Student: The target is a bacterial RidA family protein, with this sequence: MRIISTDKAPSAVGHYSQAIVSQGLVFVAGQLAIDPASGALVGDTIEEQVAQVMANLSAILQAAGSSLGQVVKATMFLADMSLFSRANAAYAAALGEHRPARSAVPVSSLPRGGMVEIEVIAEVTPHV

The starting design is a 64-residue minibinder: SANYSILTLQVLIFEYQIDRAAYREFLAQPDLSEEERRLYQEFYEEAEAAYEALREELRRRRAQ

Where do they meet?

Tutor: The structures and outcomes here are all computed, not measured, so real binding may differ. The binder lays two helices over a site made mostly of strands. Helix 1 runs from the target's Leu25 and Val72, past Lys73, to the stretch ending at Pro106. Helix 2 reaches the target's helical Met81 and Phe84. Each trial makes one replacement in the working design, meaning the best binder so far, and is judged against it.

Student: Binder Tyr16, in helix 1, rests against the target's Ala101. How would you describe the impact of Tyr16 to Leu on binding?

Tutor: Positive, the predictions say, so Leu16 enters the working design. The leucine has no lasting contact with the target, so contacts don't explain the gain. It may simply suit the helix better.

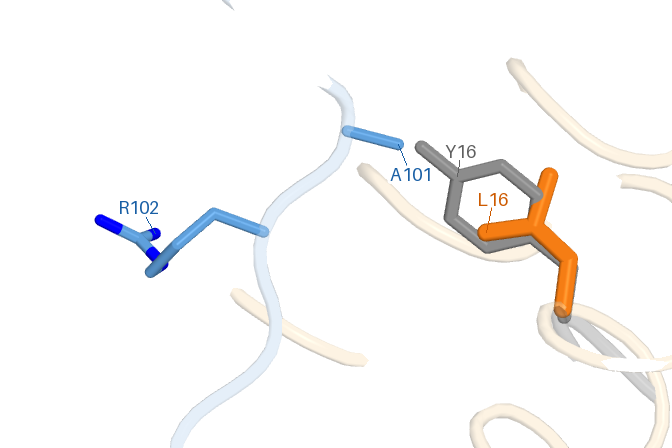
Tyr16 to Leu near target Ala101 and Arg102, with the old side chain gray, the new one orange and target residues blue. Only one of the repeated predictions is pictured each time, with dashes for its possible hydrogen bonds; the discussion ignores those that don't recur across predictions.

Student: Binder Asp19, in helix 1, forms a salt bridge with target Lys73 and a hydrogen bond with Ser103. Does Asp19 to Thr enhance binding?

Tutor: No, it is predicted to reduce binding, and Asp19 stays. Threonine lies against Ser103 but makes neither polar interaction. A neutral side chain probably cannot stand in for a carboxylate beside that lysine.

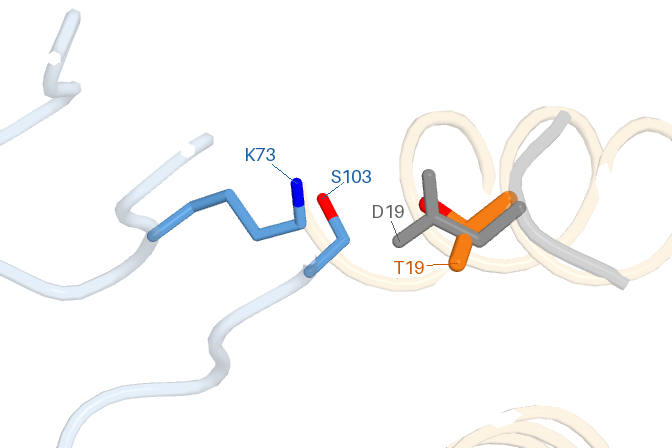
Asp19 to Thr, with target Lys73 and Ser103.

Student: Binder Glu35, in helix 2, only grazes target Ser82. Should I expect Glu35 to Asp to boost binding?

Tutor: No, expect essentially no change, so Glu35 remains. The shorter aspartate holds no steady contact, but there seems to be little to lose here.

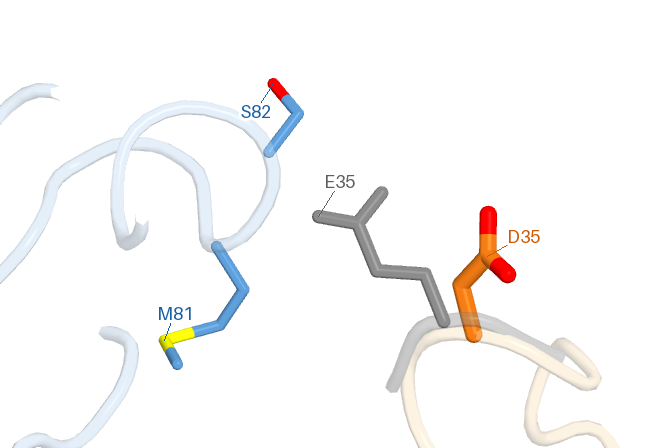
Glu35 to Asp, with target Met81 and Ser82.

Student: Binder Tyr40, in helix 2, packs against target Met81 and Pro106. What is the impact of Tyr40 to Asn?

Tutor: Negative, by prediction, so Tyr40 is kept. Asparagine touches Pro106 but loses Met81, suggesting that the large ring is needed to span them. Elsewhere, binder Glu15 loses its salt bridge to target Lys73, and binder Thr8 and Phe26 stop packing against target Glu123 and Val105, respectively. The whole binder may shift a little.

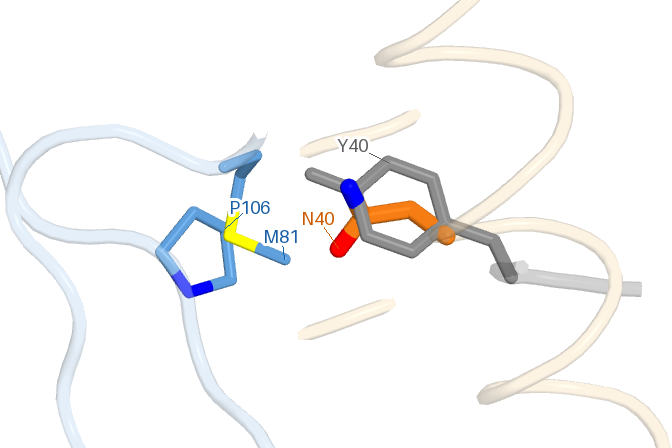
Tyr40 to Asn, with target Met81 and Pro106.

Student: Binder Glu34, in helix 2, has no consistent contact with the target. Does Glu34 to Pro enhance binding?

Tutor: No, predicted binding is about the same, and the replacement is not adopted. Proline doesn't engage the target either. It often disrupts helices, but is probably tolerated this near the start of one.

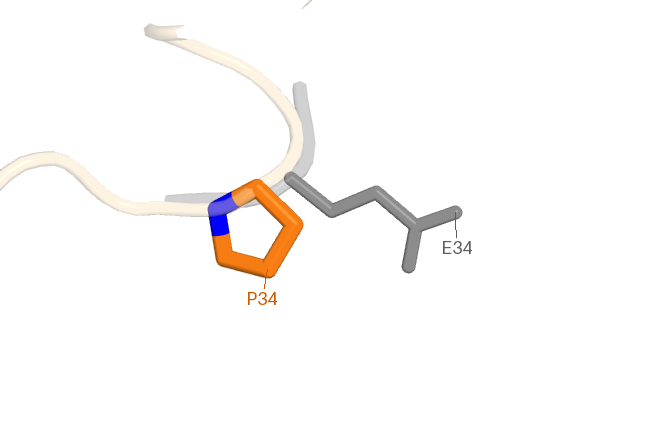
Glu34 to Pro, with no target residue near enough to draw.

Student: Binder Glu15, in helix 1, lies against target Lys73 and Ile121 and forms a salt bridge with the lysine. Should I expect a boost from Glu15 to Lys?

Tutor: No, expect little change, and Glu15 stays. Lysine gives up the salt bridge but still packs against both residues. Since reversing the charge is tolerated, the side chain's carbon stem may matter more than its tip.

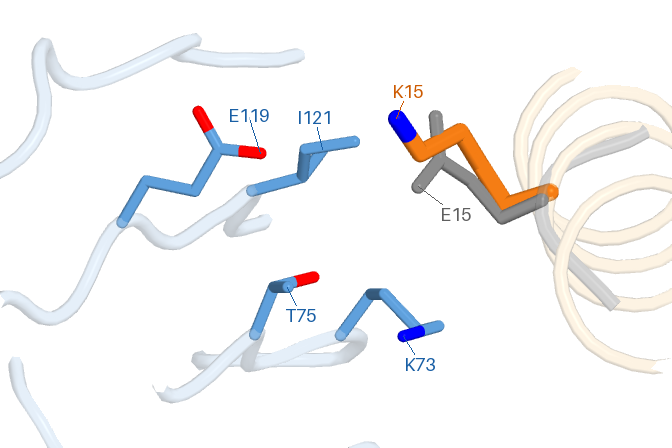
Glu15 to Lys, with target Lys73, Thr75, Glu119 and Ile121.

Student: Binder Leu39, in helix 2, leans on target Phe84. How would you describe the impact of Leu39 to Ala?

Tutor: Negative, in the model, so Leu39 remains. Alanine makes no steady contact, presumably because its methyl group is too short to cover the phenylalanine ring.

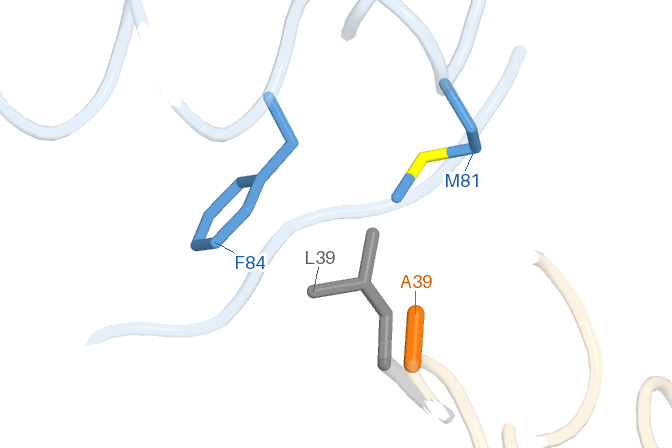
Leu39 to Ala, with target Met81 and Phe84.

Student: Binder Tyr4, in the loop before helix 1, sits on target Val72. Does Tyr4 to Asn enhance binding?

Tutor: No, it lowers predicted binding, and Tyr4 is kept. Asparagine only brushes target Val72 and Glu123. A small polar group likely shields the valine poorly.

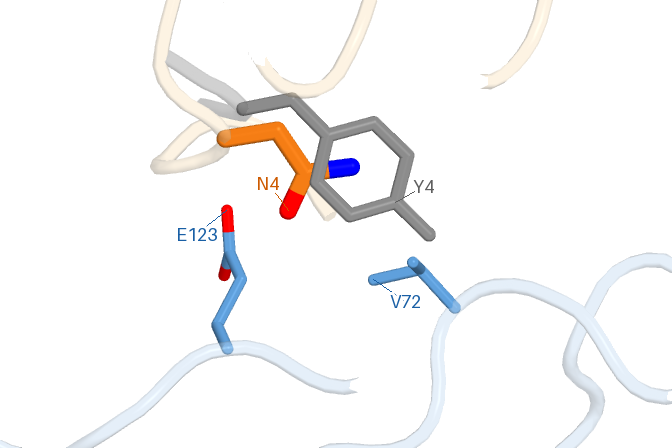
Tyr4 to Asn, with target Val72 and Glu123.

Student: Binder Phe43, in helix 2, contacts target Phe84 and Ala104. Should I expect Phe43 to Leu to boost binding?

Tutor: Yes, a boost is predicted, and Leu43 joins Leu16 in the working design. Leucine keeps Phe84 and lets go of Ala104, while binder Leu39 gains packing against target Met81, and binder Asp19 against target Ser103. The smaller side chain may let both helices settle more snugly.

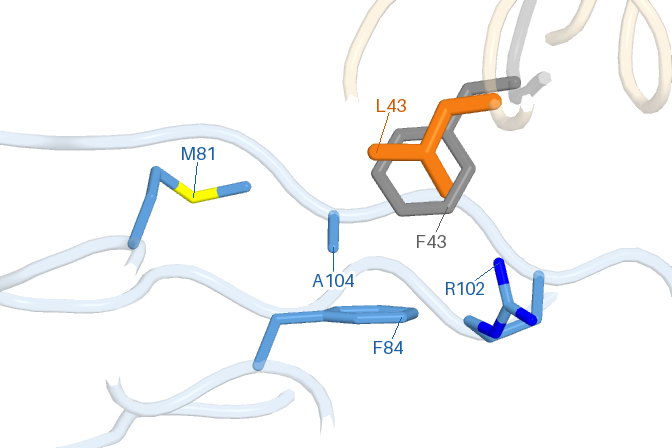
Phe43 to Leu, with target Met81, Phe84, Arg102 and Ala104.

Student: Binder Glu36, in helix 2, has no regular partner on the target. What impact does Glu36 to Phe have?

Tutor: Negligible, as computed, so Glu36 stays. The ring does pack against target Met81 and Ser82, but added contact need not bring a benefit. Perhaps it remains too exposed at the rim of the site.

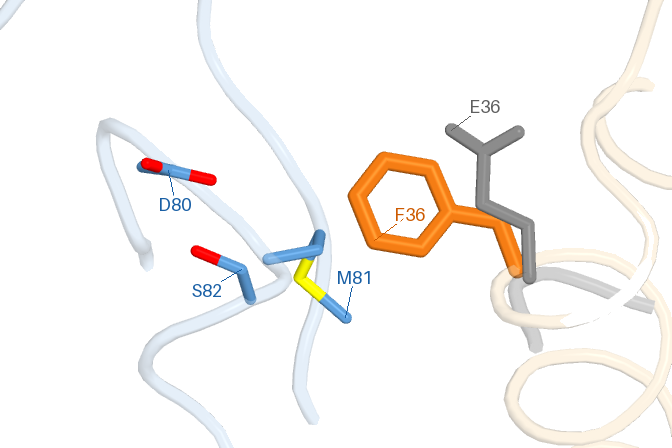
Glu36 to Phe, with target Asp80, Met81 and Ser82.

Student: Binder Asp19 now packs against target Ser103, besides hydrogen bonding to it and pairing with Lys73. With Leu43 in place, does Asp19 to Thr enhance binding?

Tutor: No, predicted binding falls again, and Asp19 remains. Threonine retains only the packing against Ser103. The same result in both backgrounds suggests that the polar interactions are what count here.

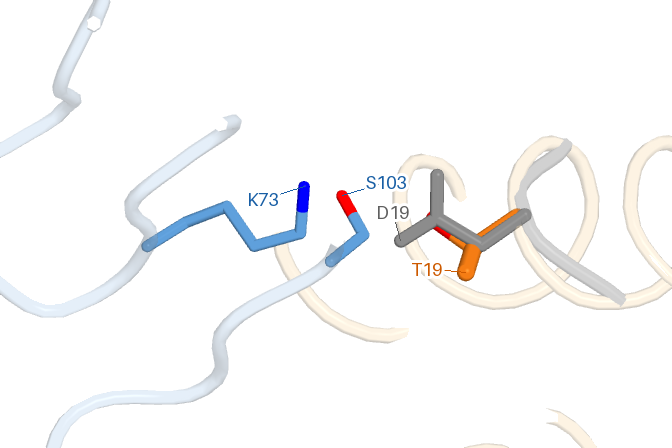
Asp19 to Thr in the Leu43 design, with target Lys73 and Ser103.

Student: Binder Thr8, in helix 1, nestles against target Val72 and Glu123 and hydrogen bonds to the glutamate. Should I expect a boost from Thr8 to Ala?

Tutor: No, expect a decline, so Thr8 is kept. Alanine still touches Glu123 but loses the hydrogen bond and the Val72 contact. Binder Ser5 picks up a hydrogen bond to Glu123, apparently without making up the loss.

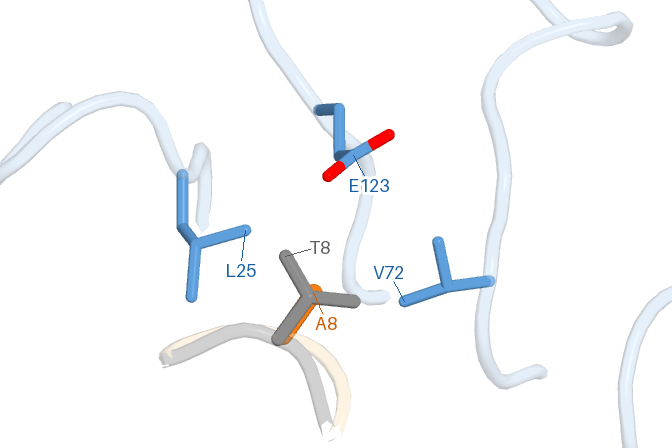
Thr8 to Ala, with target Leu25, Val72 and Glu123.

Student: Binder Leu7, in helix 1, rests on the target's Gln23 and Leu25. How would you describe the impact of Leu7 to Arg?

Tutor: Negligible, according to the predictions, and Leu7 stays. Arginine loses Leu25 but keeps Gln23 and adds a hydrogen bond to it. That looks like an even trade of nonpolar for polar contact.

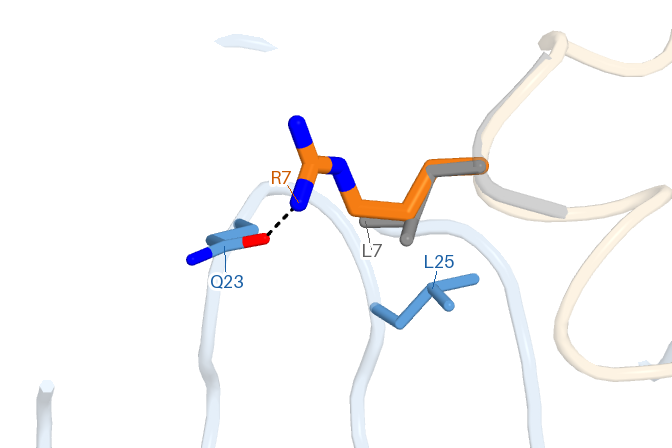
Leu7 to Arg, with target Gln23 and Leu25.

Student: The binder's Tyr23, in helix 1, hydrogen bonds to the backbone of target Ala104. Does Tyr23 to Leu enhance binding?

Tutor: No, it reduces modelled binding, so Tyr23 remains. Leucine scarcely reaches Ala104 and has no hydroxyl to offer the backbone, which probably accounts for the drop.

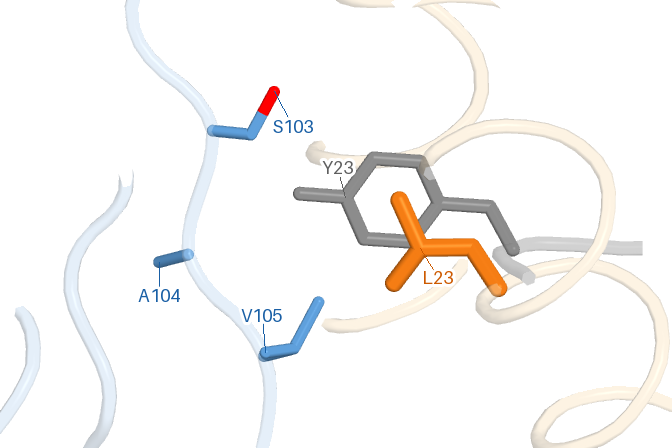
Tyr23 to Leu, with target Ser103, Ala104 and Val105.

Student: Back at binder Thr8, with its Val72 contact and its hydrogen bond to Glu123 on the target, should I expect Thr8 to Tyr to boost binding?

Tutor: No, expect a steep decline, and Thr8 stays. The binder can no longer be placed on the target with confidence, so I cannot describe new contacts. Plausibly the ring is too bulky for the space that threonine fills.

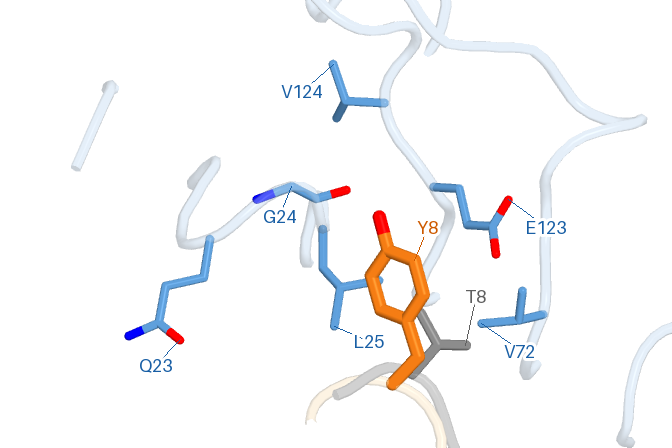
Thr8 to Tyr, with target Gln23, Leu25, Val72 and Glu123 among the residues drawn.

Student: And at binder Tyr23, bonded to the target's Ala104 backbone, what is the impact of Tyr23 to Val?

Tutor: Strongly negative, by prediction, so Tyr23 is kept. Valine merely skims Ala104, and other contacts rearrange. Binder Leu16, Asp19 and Phe26 gain packing against target Lys73, Val105 and Val107, respectively, while Phe26 loses Val105 and binder Thr8 stops packing against target Glu123. Like leucine, valine cannot make the hydrogen bond. Being shorter and less suited to a helix may explain its larger penalty.

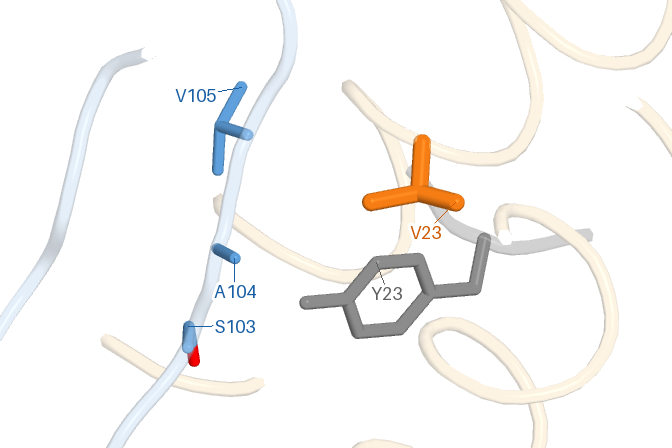
Tyr23 to Val, with target Ser103, Ala104 and Val105.

Student: Binder Tyr4 still sits on target Val72. Does Tyr4 to Gln enhance binding?

Tutor: No, binding is expected to weaken, and Tyr4 remains. Although longer than asparagine, glutamine also makes only glancing contact with target Val72 and Glu123, so extra reach alone seems insufficient.

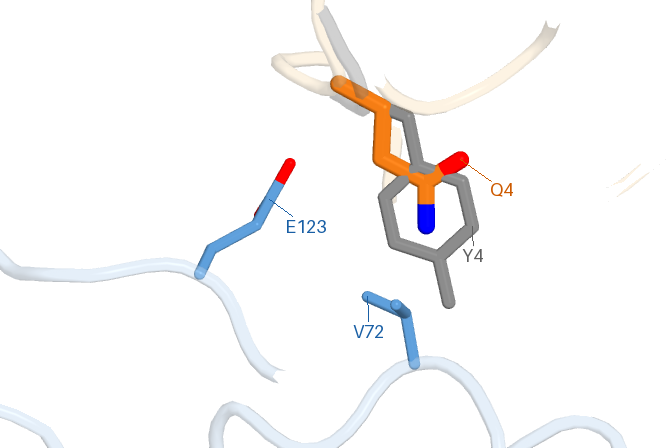
Tyr4 to Gln, with target Val72 and Glu123.

Student: At that same contact with target Val72, should I expect a boost from Tyr4 to Ile?

Tutor: No, expect a decline, so Tyr4 stays. Isoleucine packs against target Glu123 instead of Val72. As both polar and aliphatic replacements fall short, the broad aromatic ring is probably what suits this spot.

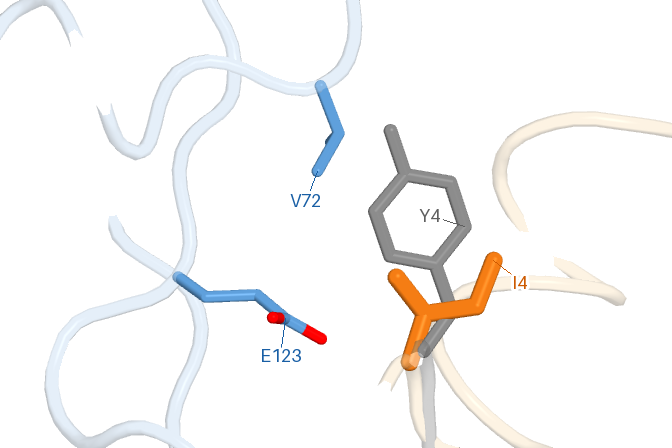
Tyr4 to Ile, with target Val72 and Glu123.

Student: Which design is best overall?

Tutor: The one carrying Tyr16 to Leu and Phe43 to Leu. It is predicted to be far better than the start, and its interface is modelled with confidence. Its sequence is: SANYSILTLQVLIFELQIDRAAYREFLAQPDLSEEERRLYQELYEEAEAAYEALREELRRRRAQ

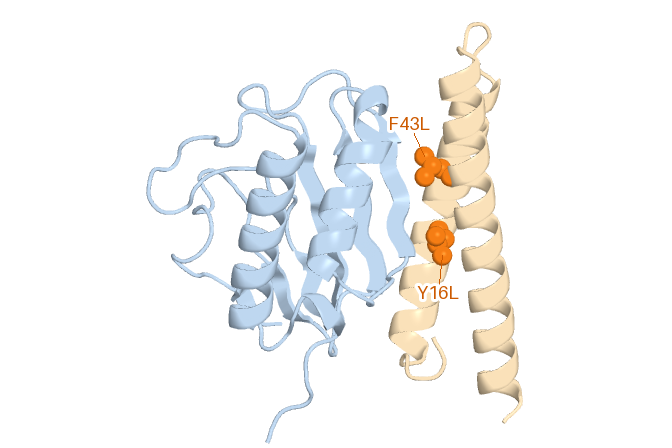
The final complex, with the target pale blue, the binder pale orange, and binder Leu16 and Leu43 as orange spheres.

Student: So what does this target want from a binder?

Tutor: Along helix 1, the predictions favor well-placed polar groups: a compact threonine at binder position 8 for target Glu123 and Val72, an aspartate at 19 for target Lys73 and Ser103, and a tyrosine at 23 that reaches the target's Ala104 backbone.

They also favor nonpolar cover at both ends of the site. Binder Tyr4 covers target Val72, while binder Leu39, Tyr40 and Leu43 share the target's Met81, Phe84 and Pro106. Bigger is not always better, since leucine is preferred to the original aromatics at 16 and 43. Binder Val11, Leu12 and Phe26 also pack at the final interface, and Glu46 pairs with target Arg102, but no trial tests them.

Binder positions 7, 15, 34, 35 and 36 tolerate the replacements tried, without predicted gain. What the predictions advise against is trimming Leu39 or Tyr40, removing the ring at 4, losing the charge at 19 or the hydroxyl at 8, and above all putting a bulky ring at 8 or a short, branched side chain at 23.